The target was a winged helix-turn-helix domain-containing protein from an unclassified Polynucleobacter, possibly a single domain of it: MMQYLSVFEALGNQTRLNAFNFIYRSGQNGARPKDIIEQYGLDSGTLDFHLKKLMAVNLITLRKGGTKGRYFPNQDLPKGLNQLFAEELLPH

The starting binder was a nanobody, numbered sequentially along its chain: QVQLQQSGGGLVQAGGSLRLSCAASGRISDILETGWFRQAPGKEREFVGGIWWEDEITTYADSVRGRFTISRDDAKATVYLQMNSLKPEDTAVYYCATLMYDTGGGRGPLEMIWGQGTQVTVSS

The two are predicted to dock like this:
């Protein structure tokens, strides 16, 4: 139940935060690794390391269709992250 | 925007205690979580712990659980890291960090704002 620890740690690296935001903004279209690499000037090994960490805390998922996979925001966000977007989810 | 001013730190003997402070100013209503990371020489920055501003739920890395406590002052905008039973392995530069919305209004990209860092040295 300690999802907050994993999420904050995962987003506490600027490269991972950038990748997460890119994937989040890509929404239903998904994000190709090459587009993230081009946007932030990363090498593929560095990006792969960070994407694995984001997947490990359930912030993103990988779906393969065709030759290469795309990364998507997880539809069921961890509890801590739901508070990060609470204004969209909770009436006030 | 938010600025973070850290205080505390210094040299302490193993088994001792220190308290670090992280005072936020500016657009603090957009802060979601404030926490601490640390970085020893030659190592990657590692998570220490964090506190959610809305409900004050705290989380901790396994290496500090039971020894470190994070709290938020009712006077607002200041988060404390109480470090007890310190070990030489805790020697590092400690950075407070705040997760918040980049543009305000509770939407858009997330941003992590970092404090300037403070040295903690634990001697045996």
């Amino acid at each position: 139940m300690m999802q907050y620890l994993s999420v904050f740690e995962a987003l506490g690296n600027q490269t991972r935060l950038n990748a997460f935001n890119f994937i989040y903004r890509s929404g239903q279209n998904g994000a190709r690794p090459k587009d993230i690499i081009e946007q932030y000037g990363l090498d593929s090994g560095t990006l792969d390391f960070h994407l694995k960490k984001l997947m490990a805390v359930n912030l993103i998922t990988l779906r393969k269709g065709g030759t290469k996979g795309r990364y998507f925001p997880n539809q069921d966000l961890p509890k801590g992250l739901n508070q990060l977007f609470a204004e969209e989810l909770l009436p006030h | 925007q938010v600025q973070l001013q850290q205080s505390g730190g210094g040299l302490v003997q193993a088994g001792g205690s220190l308290r670090l402070s992280c005072a936020a100013s500016g657009r603090i209503s957009d802060i979601l979580e404030t926490g601490w990371f640390r970085q020893a020489p030659g190592k990657e920055r590692e998570f220490v712990g964090g506190i959610w501003w809305e409900d004050e739920i705290t989380t901790y890395a396994d290496s500090v659980r039971g020894r470190f406590t994070i709290s938020r002052d009712d006077a607002k905008a200041t988060v404390y890291l109480q470090m007890n039973s310190l070990k030489p392995e805790d020697t590092a530069v400690y950075y407070c960090a705040t997760l918040m919305y980049d543009t305000g209004g509770g939407r858009g990209p997330l941003e992590m704002i970092w404090g300037q860092g403070t040295q903690v040295t634990v001697s045996s």

Nothing was measured, and all structures and effects on binding were computed predictions.

In the first trial, a binder carrying L32F, G35F and R107Y was predicted to underperform the starting design, which remained the template. In the binder's CDR1, G35 had grazed target F8, while L32, like R107 in CDR3, had no lasting partner. An aromatic ring in place of glycine may have crowded F8, but the variant could not be placed reliably on the target.

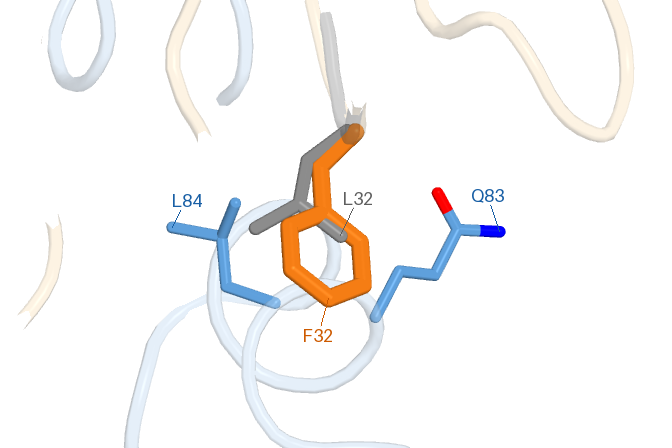
L32F overlaid on the template's pose, with the old side chain in gray, the new one in orange and target Q83 and L84 in blue. The close-ups each come from a single predicted structure, whose polar contacts are dashed; only those that persist from model to model count as bonds in the text.

With I57S and R107T, the modelled association seemed to hold, and the template was kept. Shortening I57 in CDR2 to serine removed its packing against target Y4, and binder position 107 stayed free of contacts. The hydrophobic contact with Y4 therefore appeared dispensable.

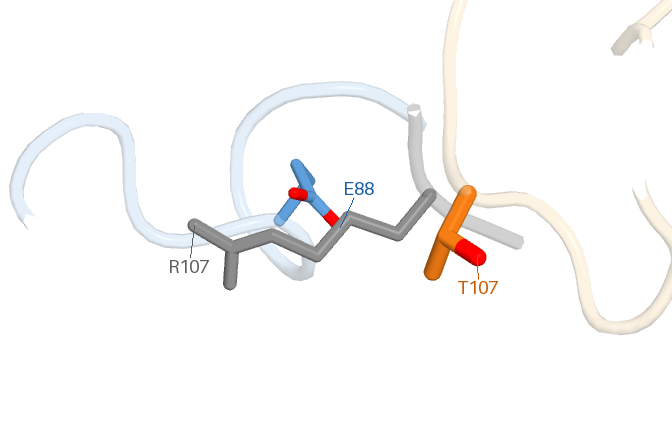
R107T, shown with target E88.

With L32I and M112T introduced, the predicted affinity fell, and both were dropped. Binder L32 had been idle, but M112 in CDR3 had rested against target F8 and L11. Threonine is shorter and more polar and may have covered that hydrophobic patch poorly, although no dependable pose was available to confirm this.

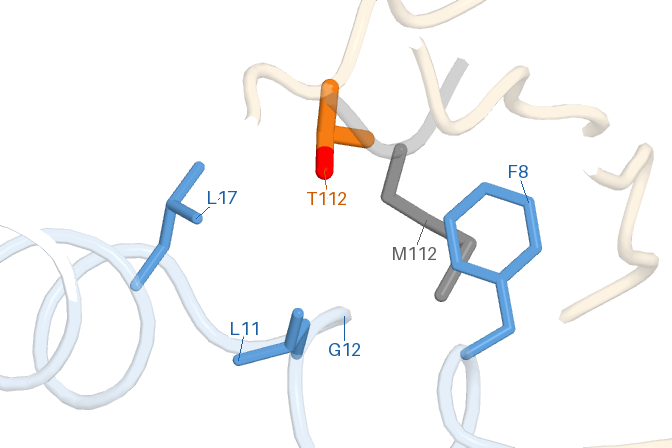
M112T, shown with target F8, L11, G12 and L17.

As for G35S and L110P, the binder ended up binding worse in the prediction, and the template stood. In CDR3, L110 had packed against target F20, L81 and L84 while its backbone hydrogen-bonded to target N21. Proline has less reach, restricts the backbone and lacks an amide hydrogen, so it could have disturbed both interactions. The variant's position was uncertain, and a cost from serine beside target F8 could not be excluded.

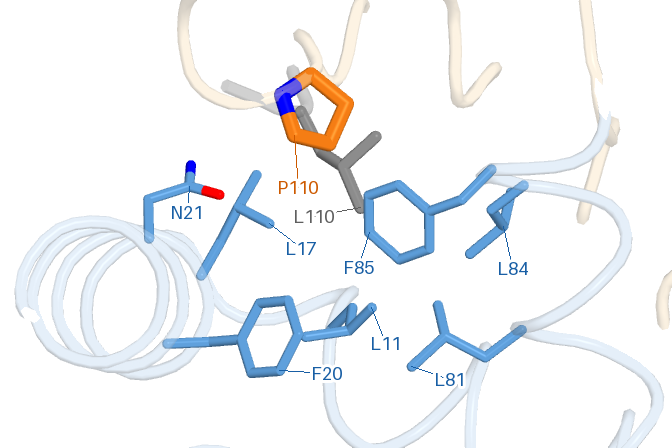
L110P overlaid on the template's pose, with target F20, N21, L81 and L84.

With G35T, Y101N and G105N included, the binder was expected to track the template closely, and none was adopted. In CDR3, Y101 had lain against target L84 and hydrogen-bonded to its backbone, whereas G105 had no regular partner. Replacing that ring while enlarging binder residue 35 might have seemed costly. The old contacts did not explain the tolerance, and the new ones were unresolved.

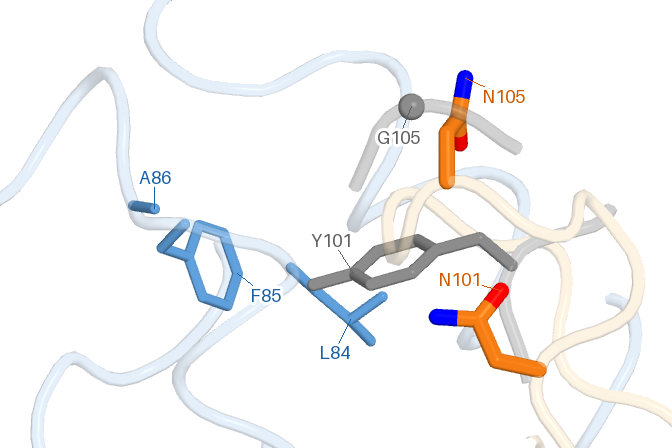
Y101N and G105N, shown with target L84, F85 and A86.

With T58Y and L99F, the computed association seemed unchanged, and so the template stayed. T58 in CDR2 had not engaged the target, but L99 in CDR3 had met target F8 and L11. Phenylalanine plausibly preserved the hydrophobic character needed there, though its fit could not be established.

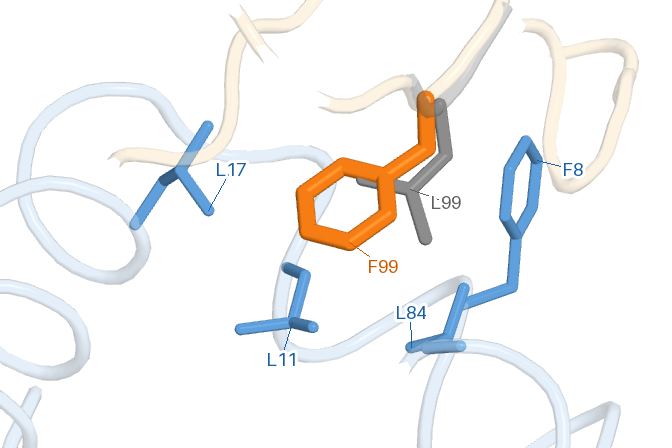
L99F overlaid on the template's pose, with target F8, L11, L17 and L84.

After L32K and G105D were introduced, the predicted affinity held steady, and neither was retained. These CDR1 and CDR3 positions lacked persistent contacts both before and after, so the new charges could probably remain in water. The binder did adopt a different pose, a reminder that similar outcomes need not reflect the same geometry.

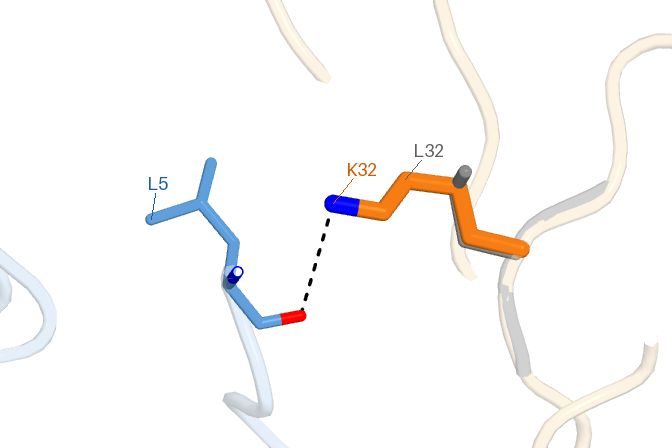
L32K with target L5, the old binder overlaid on the new pose.

As for G35N and Y101N, predicted binding ended up weaker, and the pair was discarded. The affected contacts were again the light touch on target F8 and the packing and hydrogen bond at target L84, with no trustworthy pose for the variant. Since Y101N had been tolerated alongside G35T and G105N, the difference pointed to asparagine at binder position 35 or to the absence of G105N.

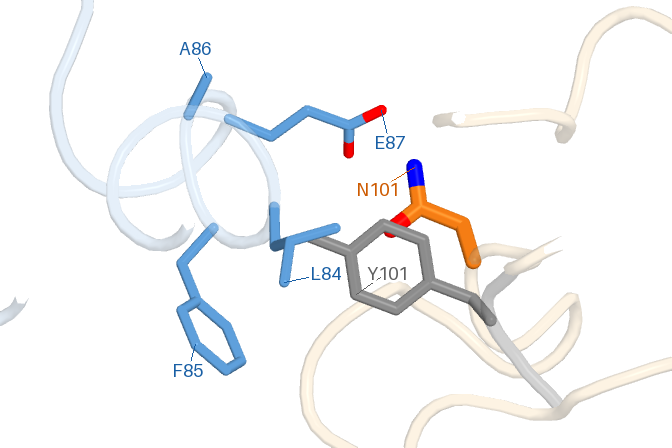
Y101N overlaid on the template's pose, with target L84, F85, A86 and E87.

As long as I57R and G108L were included, the binder was predicted to outbind the template, and this variant took its place. G108 in CDR3 had offered no side chain, whereas leucine reached target Y24, R25 and L84. An aromatic face, the aliphatic stem of an arginine and another leucine all make suitable partners for a nonpolar group. Binder R57 gave up the contact with target Y4 without finding another, so L108 was the likelier source of the gain, though it was not tested alone.

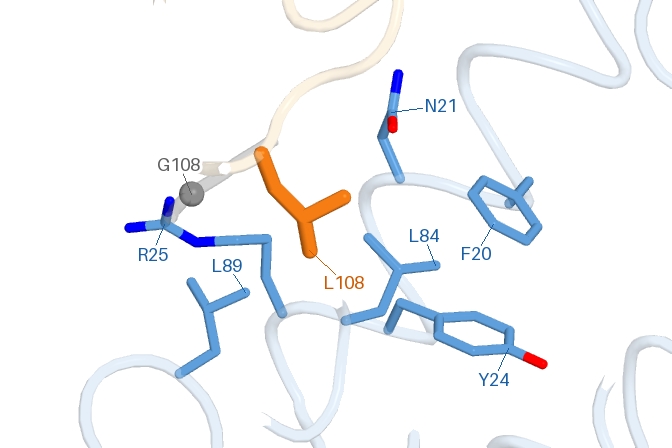
G108L, shown with target F20, Y24, R25 and L84.

With D55Q, T98L and M112K, the modelled association seemed to deteriorate sharply, and all were rejected. Binder D55 in CDR2 and T98 in CDR3 had only brushed target K79 and F8, respectively, while M112 had packed against target F8 and L11. Burying a lysine charge on that nonpolar surface would be expensive, but with simultaneous changes and no reliable pose this remained an inference.

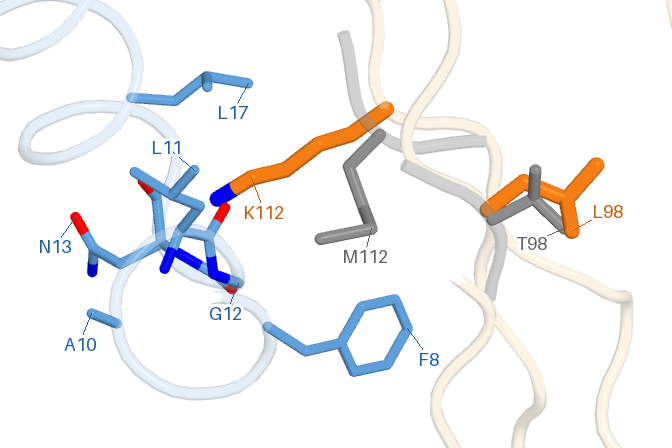
M112K and T98L overlaid on the template's pose, with target F8, L11, G12 and L17.

With L32Y and R107G introduced, the computed affinity fell, leaving the template as it was. Binder L32 now lay at the edge of target G80 and L81, where tyrosine may have been too bulky. Binder R107 had no stable contact, but glycine could have loosened the loop next to L108. The variant's placement was too uncertain to separate these possibilities.

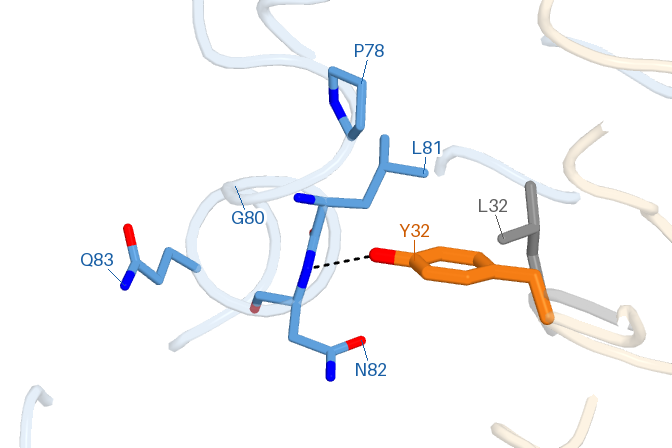
L32Y, shown with target G80, L81 and N82.

As for D55E and Y101V, the binder ended up with poorer predicted binding, and neither was carried forward. The pose shifted, yet binder E55 still skimmed target K79 and V101 still packed against target L84. Valine offers less surface than tyrosine, but the unchanged partners gave no clear explanation for the loss.

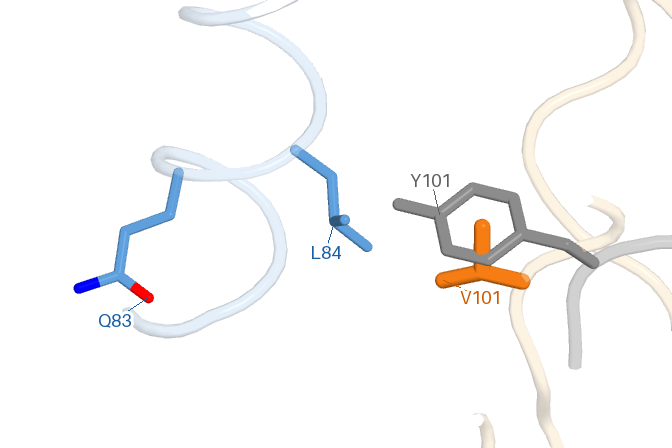
Y101V, shown with target Q83 and L84.

A binder that included L99I and P109I was expected to underperform the template by a wide margin and was set aside. In CDR3, L99 had contacted target F8 and L11, and P109 had leaned on target N21. Branching closer to the backbone may have spoiled the fit at 99, or losing proline may have relaxed the turn between binder L108 and L110. No convincing pose emerged to distinguish the two.

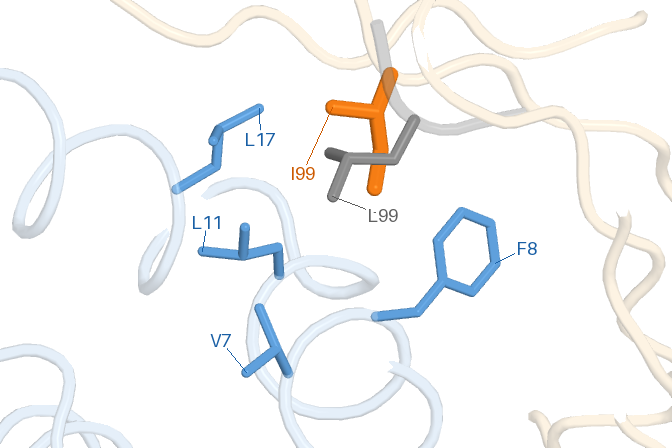
L99I, shown with target V7, F8, L11 and L17.

With G35R and R57S, the predicted association seemed to deteriorate greatly, and the template was retained. Binder R57 had no settled partner, and serine had been tolerated there earlier. Suspicion therefore fell on G35R, which put a long, charged side chain where glycine had just reached the ring of target F8, although the new arrangement could not be determined.

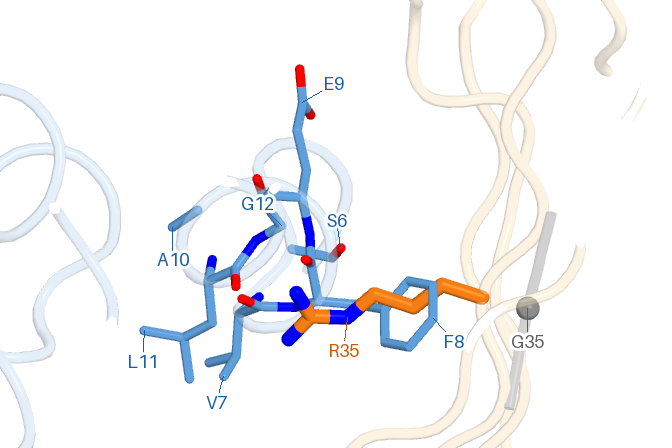
G35R overlaid on the template's pose, with target F8, E9, L11 and G12.

Once E33W, R57E and M112L were introduced, the computed affinity fell steeply, and the variant was abandoned. Binder E33 in CDR1 had packed against target F8, and M112 against both F8 and L11. Tryptophan might have overfilled the space around F8, but the charge reversal at the unengaged position 57 and the new shape at 112 were also candidates. Without a credible pose, no single mutation could be blamed.

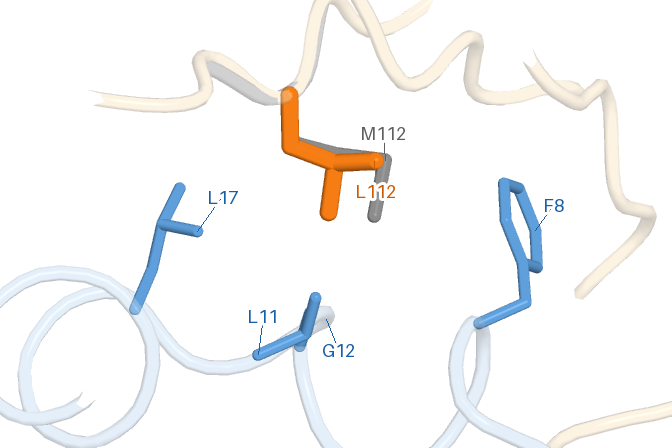
M112L overlaid on the template's pose, with target F8, L11, G12 and L17.

As for R57L and Y101D, modelled binding ended up worse, and both were left behind. Binder R57 had held no lasting contact, whereas Y101 had covered target L84. A carboxylate is a poor neighbor for leucine and may have cost more than the neutral asparagine once tolerated there, though the variant's contacts were uncertain.

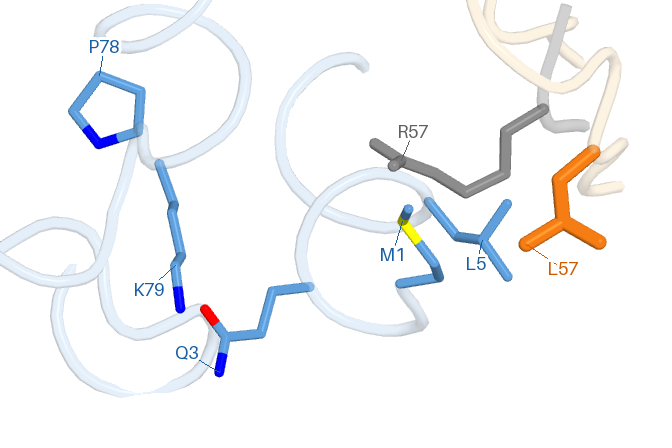
R57L, shown with target M1, Q3, L5, P78 and K79.

With E33L, T34M and M112L included, the binder was predicted to outbind the template by far, and it became the new template. In CDR1, L33 kept the contact with target F8 but presented a hydrocarbon in place of a charge, while M34, like the threonine before it, only grazed that ring. The pose shifted, and binder residue 112 moved from target F8 and L11 to G12 and N13. Binder L32 gained packing against target L81 and binder L99 against target L17, while framework W114 lost target G12.

Because M112L had also appeared in the much poorer combination with E33W and R57E, it did not ensure a gain by itself. A better match between L33 and target F8 was an attractive explanation, but no variant isolated it.

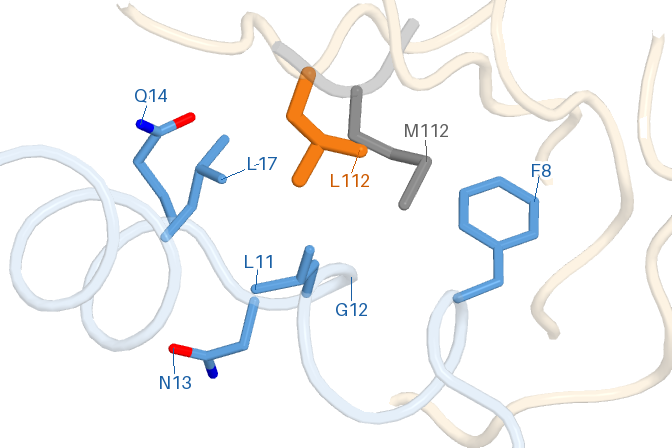
M112L, shown with target F8, L11, G12 and N13.

With I28T and E54V, the computed association seemed to hold, and neither mutation was kept. Position 28 in CDR1 and position 54 in CDR2 made no sustained contact in either form. Elsewhere, binder W52 and R57 came to rest against target Y4, with R57 also hydrogen-bonding to it. That these additions brought no net benefit again suggested that Y4 mattered little.

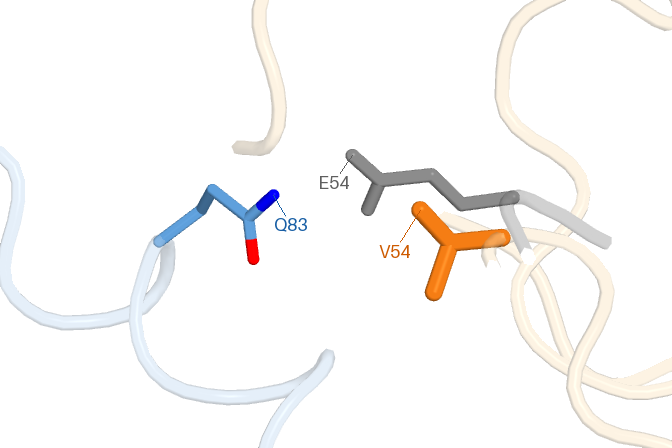
E54V, shown with target Q83.

With L32V and T103R introduced, the predicted affinity rose, and both entered the template. Binder V32 maintained the packing against target L81 with a smaller side chain, and R103 in CDR3, like the threonine it replaced, found no steady partner. The new contacts arose in CDR2, where E54 packed against target N82 and R57 hydrogen-bonded to the backbone of target A86. The benefit may thus have been indirect, perhaps through a closer approach of that loop, and could not be assigned to either mutation.

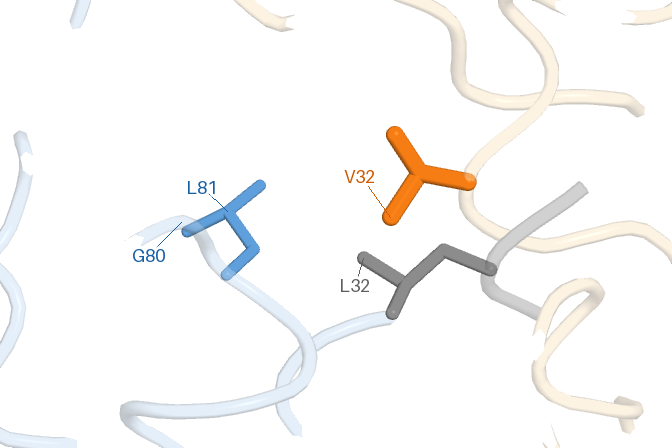
L32V, shown with target G80 and L81.

The best design overall carried L32V, E33L, T34M, I57R, T103R, G108L and M112L. It was predicted to bind far better than the starting nanobody, with moderate confidence in the modelled interface.

Its sequence was: QVQLQQSGGGLVQAGGSLRLSCAASGRISDIVLMGWFRQAPGKEREFVGGIWWEDERTTYADSVRGRFTISRDDAKATVYLQMNSLKPEDTAVYYCATLMYDRGGGRLPLELIWGQGTQVTVSS

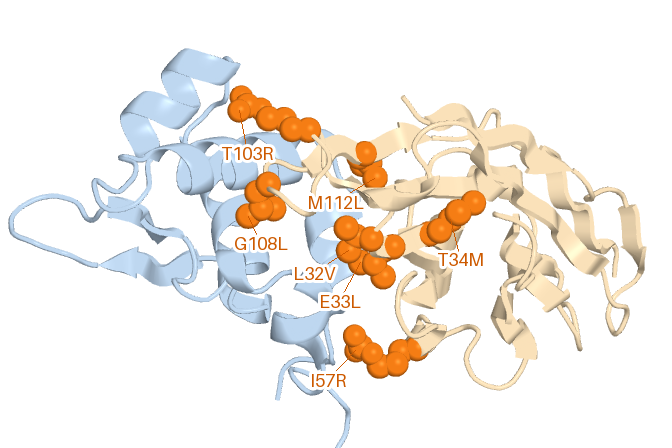
The whole final complex, with the target in pale blue, the binder in pale orange and the side chains that differ from the start as orange spheres.

The predictions favored nonpolar coverage of two helical patches on the target. On the first, target F8 was surrounded by binder L33, L99 and the framework residues F37 and F47, with L99 extending to target L11 and L17 and binder L112 lying over target G12 and N13. On the second, binder L108 met target F20, Y24 and L77, and binder L110 met target L17, F20 and L81 while its backbone bonded to target N21. Medium-sized aliphatic side chains appeared to suit these loop positions, with proline retained at 109 and a compact valine at 32 beside target L81.

Polar groups were favored along the neighboring stretch. Binder W52 packed against target L81, N82 and F85, while binder E54, D55 and R57 hydrogen-bonded to N82, and binder R57 and Y101 bonded to the target backbone. Since mutations always came in groups, the cautions were inferences. The predictions argued against a large or charged residue at binder position 35, tryptophan at 33, aromatics at 32, lysine or threonine at 112, valine or aspartate at 101, proline at 110, and paired isoleucines at 99 and 109.